The starting design was an antibody Fv that sat across the strands and adjoining loops of an inhibitor I9 domain-containing protein from Sclerotiniaceae. The structures and binding effects described here may be plausible, but all were computed and none measured.

Target: MPQYIITVGEDSTKSKAPEKYEAAVKDIKEKGGSVADEFDWGFIVNFPDDSISVSSIMENKTYETIEDGNGKVTTQNK

Starting Fv: VH: QVQLVQSGAEVKKPGASVKVSCKASGYTFTEHGMNWVRQAPRQGLEWMGMILLRSGVTRYAQKFKDRVTMTRDTSTSTVYMELSSLRSEDTAVYYCARSLTYDTRLAFDYWGQGTLVTVSS VL: DIVMTQTPLSLSVTPGQPASISCRSSESLVDARGNNKLYWYLHKPGQPPQLLIYLASNRYSGVPDRFSGSGSGTDFTLKISRVEAEDVGVYYCMQSDGPPMTFGGGTKVEIK

The two are predicted to dock like this:
């Protein structure tokens, strides 16, 4: 099962913006993923097979970077 | 064999900057985070910040945010910590410490040998 | 910042006797998954710090089983069932639940 490492922006961390952070966790679950671990500035997520694209995840502007299971890093556009 | 080898001791004057390097070997450099922790004479350990080595994302302790910059060069497996506007209270041993970022437990399992930075007028 | 308070500040132990070090945090260290984000390190003279215990109670690879960690929430303990000469150094707890990561003030362990 591919794992993604997602970071959130500095103003969206669990400590600074817990409601925004929890909304991000909910967003992942609504997209069919599961949160494997949480840390202050991000989380590790699993998605079944090829059920989601990085570009689809990055539509949520809360996320700063996504590292996919092959180690490719995608950074949020503005 | 995991190794973190730091650059040598530095003597600086107040107001100067120092850039300490930490070269990693024996593991896949980009699969971890790197932290910087310092210890002033007769003091405890103080976390300064971290960098995720694949993405380059940094997080700094608020105390250092305006003076510290952490960077990495993935081609040489080297992390850098630069501290500017040095004061005498910045005299300390500076350690790099690898974190288990992809394990998410943020334990510092391997540490560099330390770099003494002395700031004296 | 989460304040980490260690007691005692120093500990003088006869070889072969147990030792116990306390670490208290100003806030709970339990994350949403139920993990206690607390770690123990040993800083031996002339060496960099080394990891002993992660997530309050898990021994890091290669750490002797005479070391054990326990506790939850705000109160944590490191125990050494039988102190050996190689255990001399300063012990630090660290939390990673809330940035900045913060350390206790240290407990110096020595042989008498």
């Amino acid at each position: 099962m591919p794992q993604y490492i997602i970071t959130v922006g500095e103003d969206s961390t669990k400590s600074k913006a817990p409601e925004k952070y929890e909304a991000a966790v909910k967003d992942i679950k609504e997209k069919g993923g599961s949160v494997a671990d949480e840390f202050d500035w991000g989380f590790i997520v699993n998605f079944p097979d090829d059920s989601i694209s990085v570009s689809s995840i990055m539509e949520n502007k809360t996320y700063e970077t996504i590292e996919d299971g092959n180690g490719k890093v995608t950074t949020q556009n503005k | 064999q995991v190794q973190l080898v730091q650059s040598g001791a530095e003597v600086k004057k107040p107001g100067a900057s120092v850039k300490v390097s930490c070269k990693a070997s024996g593991y896949t450099f980009t699969e971890h985070g790197m932290n910087w922790v310092r210890q002033a004479p007769r003091q405890g350990l103080e976390w300064m910040g971290m960098i995720l080595l694949r993405s380059g994302v940094t997080r700094y302790a608020q105390k250092f945010k305006d003076r510290v910059t952490m960077t990495r060069d993935t081609s040489t497996s080297t992390v850098y910590m630069e501290l500017s506007s040095l004061r005498s209270e910045d005299t300390a041993v500076y350690y790099c410490a690898r974190s288990l970022t992809y394990d998410t437990r943020l334990a510092f399992d391997y540490w560099g040998q330390g770099t003494l930075v002395t700031v004296s007028s | 910042d989460i304040v980490m308070t260690q007691t005692p500040l120093s500990l003088s132990v006869t070889p072969g006797q147990p030792a116990s070090i306390s670490c208290r945090s100003s806030e709970s260290l339990v994350d949403a998954r139920g993990n206690n984000k607390l770690y123990w390190y040993l800083h031996k003279p002339g060496q960099p710090p080394q990891l002993l215990i992660y997530l309050a109670s898990n021994r890091y690879s290669g750490v002797p089983d005479r070391f054990s960690g326990s506790g939850s929430g705000t109160d944590f303990t490191l125990k050494i069932s039988r102190v050996e000469a190689e255990d001399v150094g300063v012990y630090y707890c660290m939390q990673s639940d809330g940035p900045p990561m913060t350390f206790g003030g240290g407990t110096k362990v020595e042989i008498k």

Binder residues are marked HC or LC for heavy or light chain, with sequential numbering along each chain. In CDR-H2, HC R54 and R59 formed salt bridges with target E67 and E64, respectively, while HC M50 lay against target W41. From CDR-H3, HC Y102 reached target I5 and E67. LC R33 paired with target D37, and LC P99 rested on target S15 and D40. This Fv was the first template, the best design so far against which a mutant was judged.

The first mutant was HC L52H/R54E/R59Q. HC L52 had only grazed target T7, whereas the arginines had held target E67 and E64. Predicted binding was diminished. The mutant could not be placed reliably on the target, probably in part because neither replacement for arginine could keep a salt bridge, and HC E54 would have faced another acid.

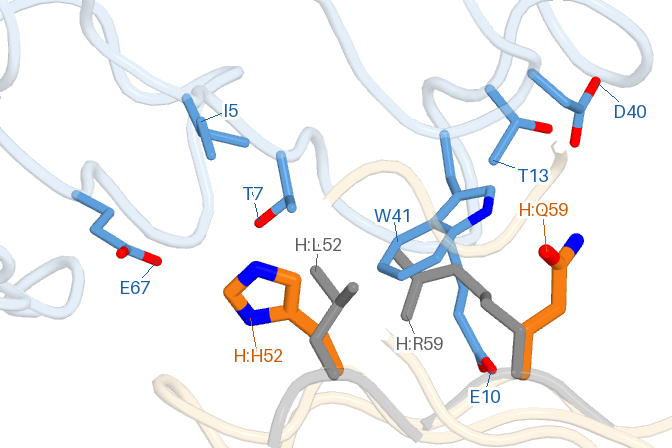
HC R59Q and L52H are overlaid on the template pose near target T7, E10 and W41, with old side chains gray, new ones orange and target residues blue. Here and below, any dashes link polar atoms that lie close in one sampled model; a bond that most other predictions lack is treated as absent in the text.

HC L52F/R54Q/R59Q put an aromatic ring where leucine had brushed target T7, and neutral amides in place of both bridging arginines. This binder was predicted to underperform the template. Its pose was uncertain even without an added acid, suggesting that lost positive charge or the bulkier ring could be trouble enough.

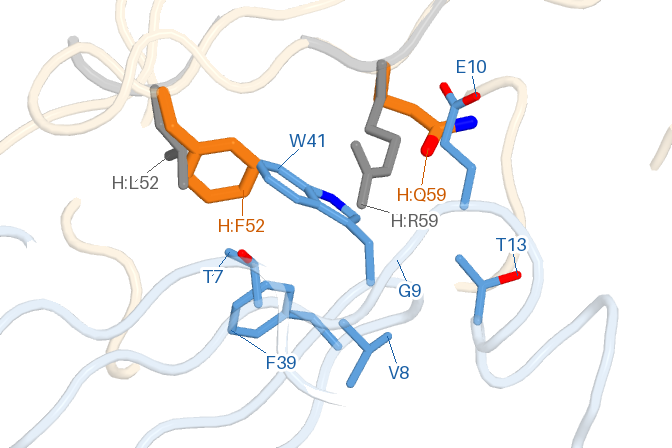
HC R59Q and L52F are superimposed on the template pose beside target T7, E10 and W41.

Next, HC R54D/R59L was combined with LC P99I, replacing the same arginines and the proline that lay on target S15 and D40. The computed effect was an impairment. No dependable complex emerged. Aspartate and leucine seemed poor partners for the target's glutamates, although the LC substitution could not be judged separately.

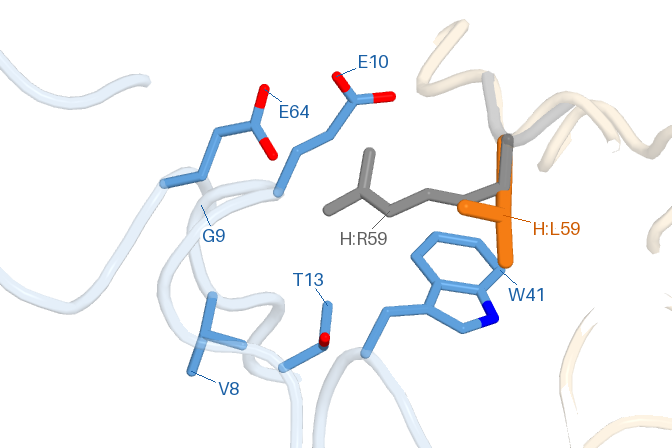
HC R59L is laid onto the template pose among target V8, E10, W41 and E64.

In HC R54Y/R59K/T104V, the arginines changed along with a threonine that had leaned on target D37. The binder was now expected to bind less readily, and its position was unresolved. Keeping a positive charge at HC 59 was evidently insufficient in this combination.

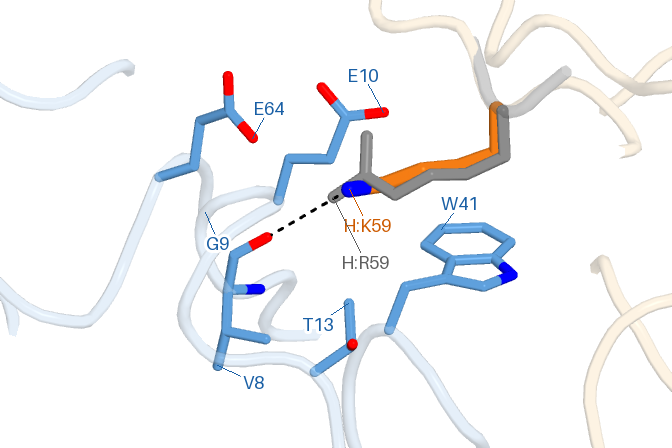
HC R59K is shown with target V8, E10, W41 and E64.

HC L52F/T58R/R59I altered the leucine near target T7, removed the arginine paired with target E64, and placed an arginine next door, where threonine had made no lasting contact. The predicted verdict was detrimental. With no trustworthy pose, one could only infer that the relocated charge did not compensate, perhaps because neighboring side chains in a strand point opposite ways.

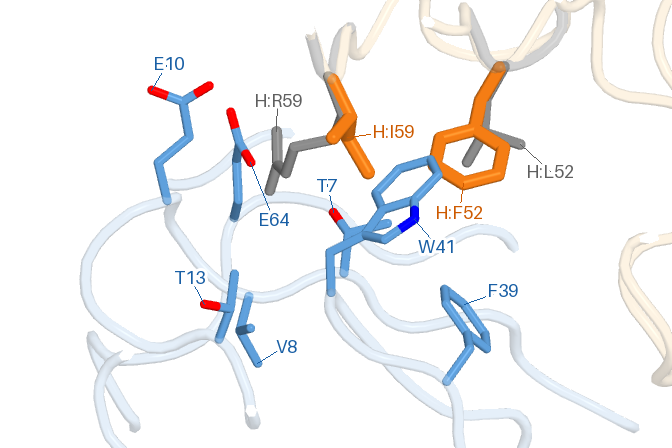
HC R59I and L52F are overlaid on the template pose near target T7, W41 and E64.

HC L52V, on its own, shortened the side chain that had just reached target T7. Modelled binding was diminished, and the Fv had no well-defined placement. So slight a contact did not explain the loss. Leucine may have helped to shape CDR-H2, which held both bridging arginines.

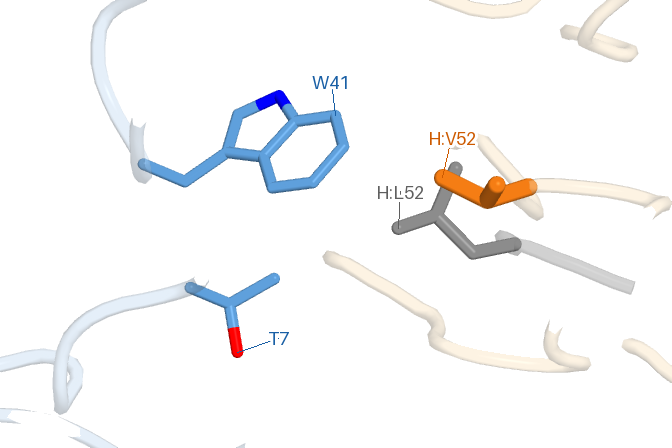
HC L52V is shown beside target T7 and W41.

HC L52I/R54K/Y102L made conservative exchanges beside target T7 and E67, and replaced the tyrosine that had covered target I5 and hydrogen-bonded to E67. This mutant fell short of the template in predicted binding. No contacts could be assigned with confidence. Leucine could not supply the tyrosine's hydrogen bond, but any of the substitutions might have been responsible.

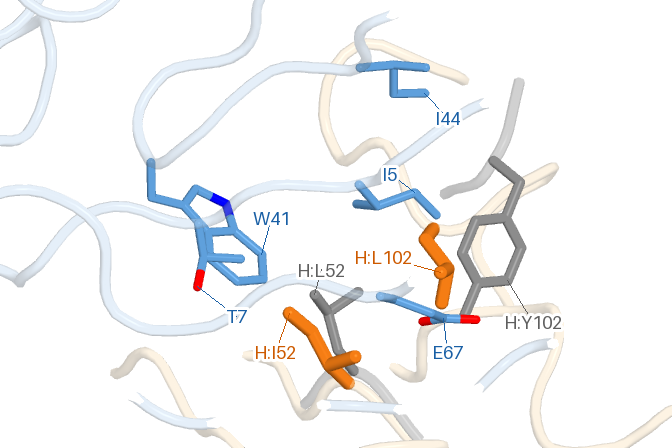
HC Y102L and L52I are superimposed on the template pose with target I5, T7, I44 and E67.

HC L52I was then tried alone, swapping the leucine that skimmed target T7 for its isomer. The prediction was an impairment, again without a reliable pose. Size and hydrophobicity were essentially unchanged, which pointed to shape: isoleucine, like valine, branches next to the backbone and may have fitted the loop less well.

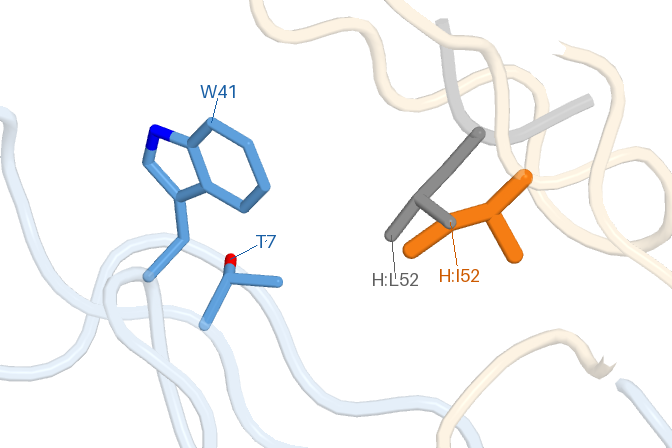
HC L52I is drawn next to target T7 and W41.

HC S55E replaced a small serine that had nestled against target V73. The binder was predicted to engage the target less readily, and no convincing arrangement was found. The site may have had little room for a long side chain, with repulsion from nearby target E67 a possible further cost.

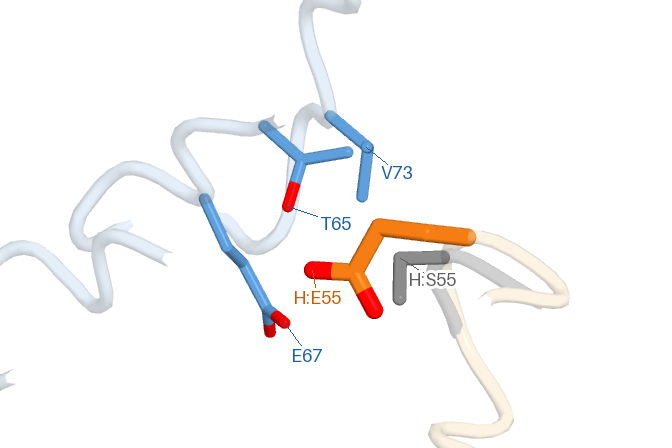
HC S55E is laid onto the template pose near target T65, E67 and V73.

HC R54P/R59G/Y102F exchanged the arginines that bridged to target E67 and E64 and removed the tyrosine hydroxyl that bonded to E67. The computed verdict was detrimental. The binding mode was left undetermined. Besides giving up those polar contacts, the mutant may have had a distorted CDR-H2, since proline restricts a backbone and glycine loosens it.

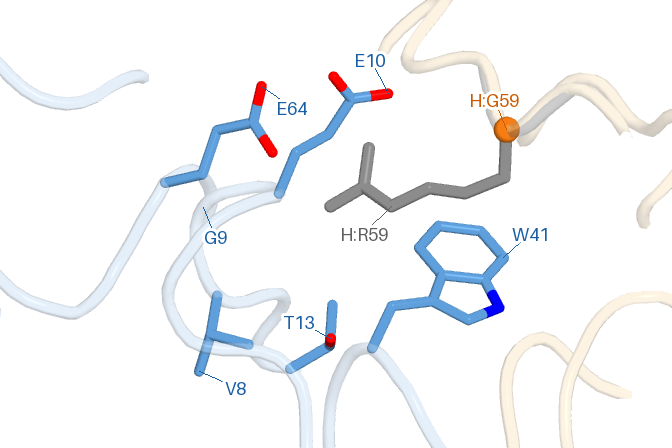
HC R59G is overlaid on the template pose by target V8, E10, W41 and E64.

HC R59H changed only the arginine that had paired with target E64, hydrogen-bonded to the backbone of target V8, and lain against target E10 and W41. Predicted binding was reduced, with no secure pose. Histidine, shorter and mostly neutral, probably could not span the same partners.

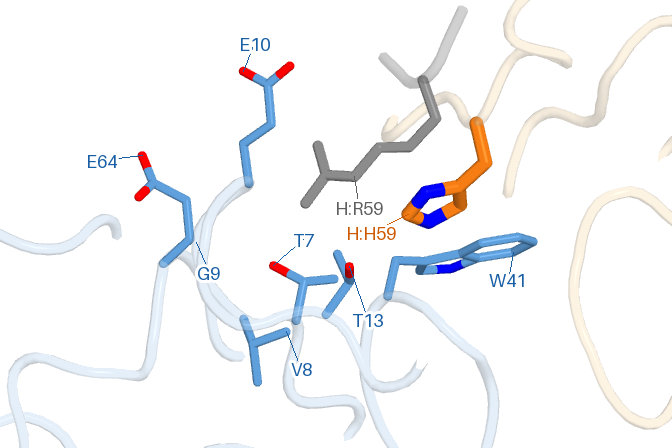
HC R59H is shown among target V8, E10, W41 and E64.

HC R59K offered those same target residues a long side chain that kept the positive charge. It was predicted to bind less well than the template, and its placement was doubtful. Charge alone therefore seemed inadequate. Arginine's flat guanidinium can bond to a backbone and an acid while packing against a ring, which could explain why no replacement had served.

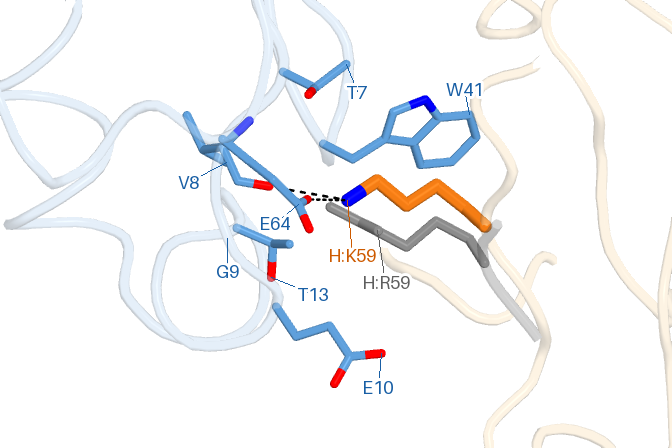
HC R59K is drawn with target T7, V8, E10, W41 and E64.

HC R105K came together with LC A32S/G98S. Of the old residues, LC A32 had lightly touched target K14 and E38, and the others had no consistent contact. The prediction was an improvement, and this mutant became the template. LC S32 now hydrogen-bonded to target E38, HC K105 brushed target D37, and LC S98 grazed target S15, although HC Y102 lost its hydrogen bond to target E67. A small hydroxyl donor beside a carboxylate was a plausible source of the gain, but none of the substitutions was tested alone.

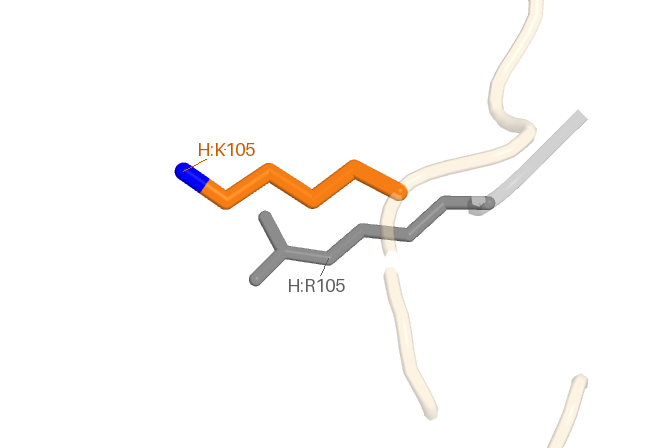
HC R105K is shown with no target residue near enough to be drawn.

On that template, HC T101L/L106M was joined by LC R33I. HC T101 had made no stable contact, HC L106 had rested on target F39, and LC R33 had lain on target A36 while bonding to the backbone of V35 and A36. The binder was now predicted to bind far more readily, and all three substitutions were carried forward.

HC L101 met target I5, HC M106 spanned target F39 and W41, and LC I33 lay along target V35, D37 and E38. Elsewhere, HC H32 reached target I5 and HC Y102 bonded to the backbone of target Q3, while HC R54 lost a contact with target V73. Fuller burial of the hydrophobic side chains on the target's strands probably outweighed the lost hydrogen bonds.

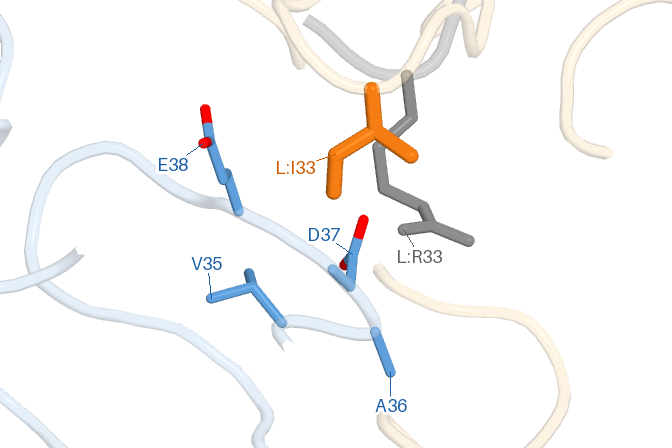
LC R33I is shown alongside target V35, A36, D37 and E38.

HC M106L restored leucine where methionine had touched target F39 and W41. The computed verdict was inconsequential, so the template kept methionine. Leucine retained the contact with target F39 but not with W41. That extra reach apparently mattered little, implying that the preceding gain came mainly from HC T101L, LC R33I or both.

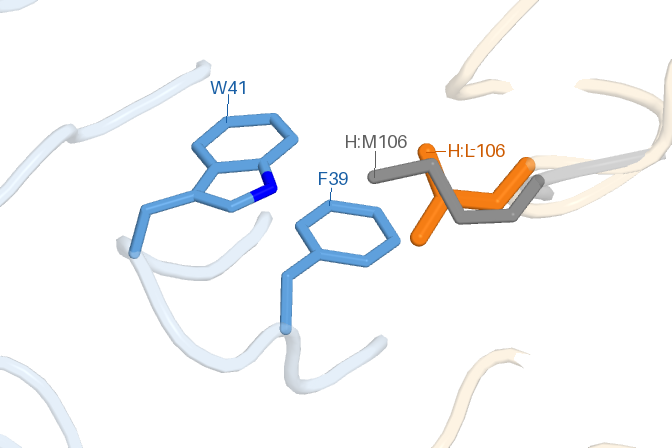
HC M106L is drawn beside target F39 and W41.

HC S99P/Y102T/K105R reworked CDR-H3. The serine had no persistent contact, the tyrosine had covered target Q3, Y4, I5 and I44 while bonding to the Q3 backbone, and the lysine had leaned on target D37. Predicted binding was diminished, leaving the template unchanged.

HC T102 scarcely reached target Q3, HC P99 made no regular contact, and HC R105 lay on target I5 and I44. HC L52 picked up target W41, but HC H32 and L101 both left target I5, and HC R59 came off target E10. Arginine may have been a poor stand-in for the tyrosine ring on this hydrophobic patch, and proline may also have reshaped the loop.

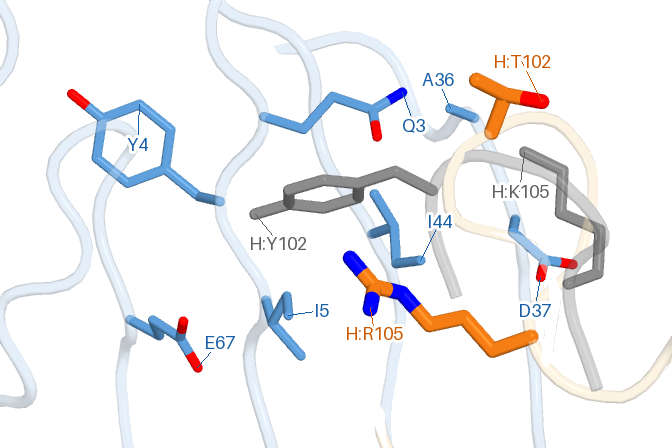
HC Y102T and K105R are shown with target Q3, I5, D37 and I44.

HC S55M was combined with LC I33K/N35Y. The serine had sat against target T65 and V73, the isoleucine against target V35, D37 and E38, and the asparagine at the edge of target D37. This mutant was predicted to underperform the template by a wide margin and could not be positioned with confidence. Lysine near acids might look attractive, but losing the isoleucine's packing, or crowding from methionine and tyrosine, could have cost more. The effects could not be separated.

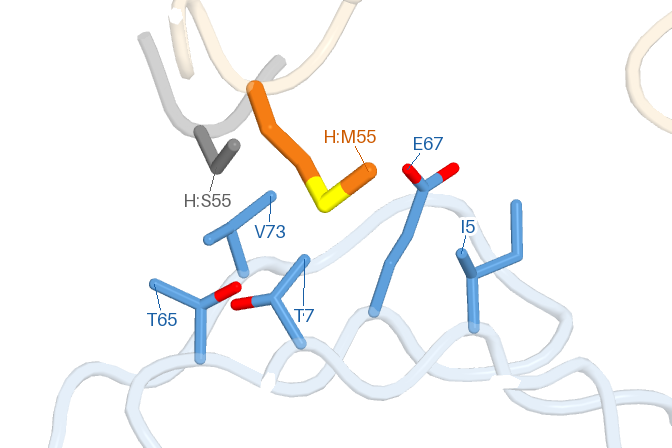
HC S55M is drawn near target T65, E67 and V73.

LC P99L replaced a proline that, in this template, had rested only on target D40. The modelled effect was an improvement, and the substitution was kept. Leucine retained that contact and extended to target W41, which HC L52 and L101 now touched as well. HC R54 regained target V73. In exchange, HC R59 left target W41, HC H32 left target I5, and HC Y102 lost its bond to the target Q3 backbone. The likely benefit was a more complete hydrophobic enclosure of the tryptophan.

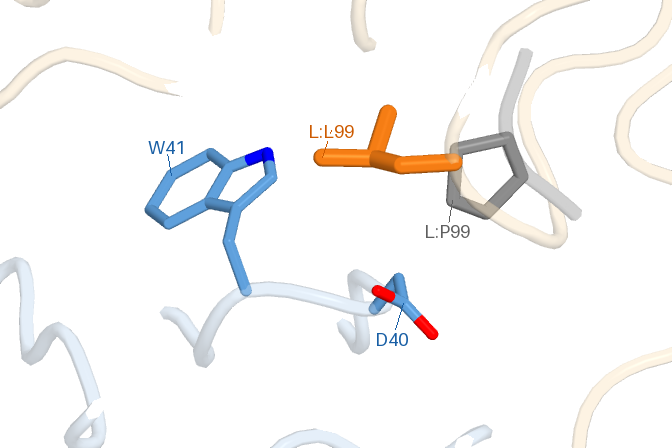
LC P99L is shown against target D40 and W41.

That mutant was the best design overall, with predicted binding far better than at the start. It carried HC T101L/R105K/L106M and LC A32S/R33I/G98S/P99L, and its interface was modelled with confidence.

Final Fv: VH: QVQLVQSGAEVKKPGASVKVSCKASGYTFTEHGMNWVRQAPRQGLEWMGMILLRSGVTRYAQKFKDRVTMTRDTSTSTVYMELSSLRSEDTAVYYCARSLLYDTKMAFDYWGQGTLVTVSS VL: DIVMTQTPLSLSVTPGQPASISCRSSESLVDSIGNNKLYWYLHKPGQPPQLLIYLASNRYSGVPDRFSGSGSGTDFTLKISRVEAEDVGVYYCMQSDSLPMTFGGGTKVEIK

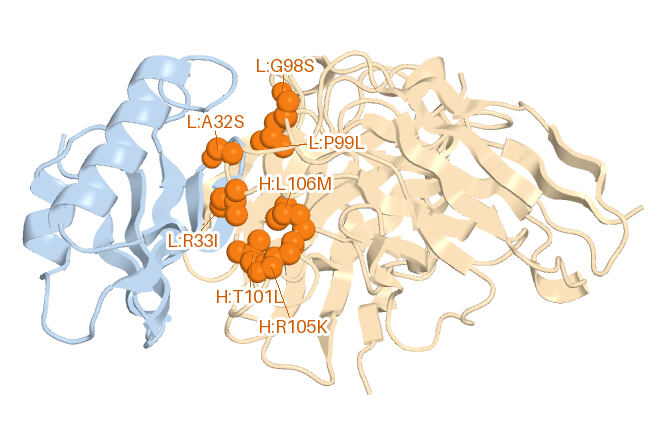
The whole final complex is shown with the target pale blue, the binder pale orange and the side chains that differ from the start as orange spheres.

Taken together, the predictions favored a binder that covered this target's hydrophobic residues and met the surrounding acids with well-placed polar groups. Target W41 was best served by flexible nonpolar side chains, namely HC M50, L52, L101 and M106 with LC L99, although leucine did about as well at HC 106. Target I5 lay under HC L101 and the ring of HC Y102, which also covered target I44, and target V35 was met by LC I33. Among the acids, target E64 and E67 paired with HC R59 and R54, target E10 with HC K65, and target D37 with HC K105 and LC K37, while target E38 accepted a hydrogen bond from LC S32.

The clearest predicted preferences, those from single substitutions, were for arginine at HC 59, leucine at HC 52, leucine over proline at LC 99, and serine over glutamate at HC 55. Support for arginine at HC 54, leucine at HC 101, tyrosine at HC 102 and isoleucine at LC 33 came only from combinations and was less certain. The predictions argued against stripping positive charge from CDR-H2, adding acids near target E67, or lengthening HC 55. They also disfavored seemingly safe exchanges in that loop, such as lysine for arginine at HC 59 or isoleucine for leucine at HC 52.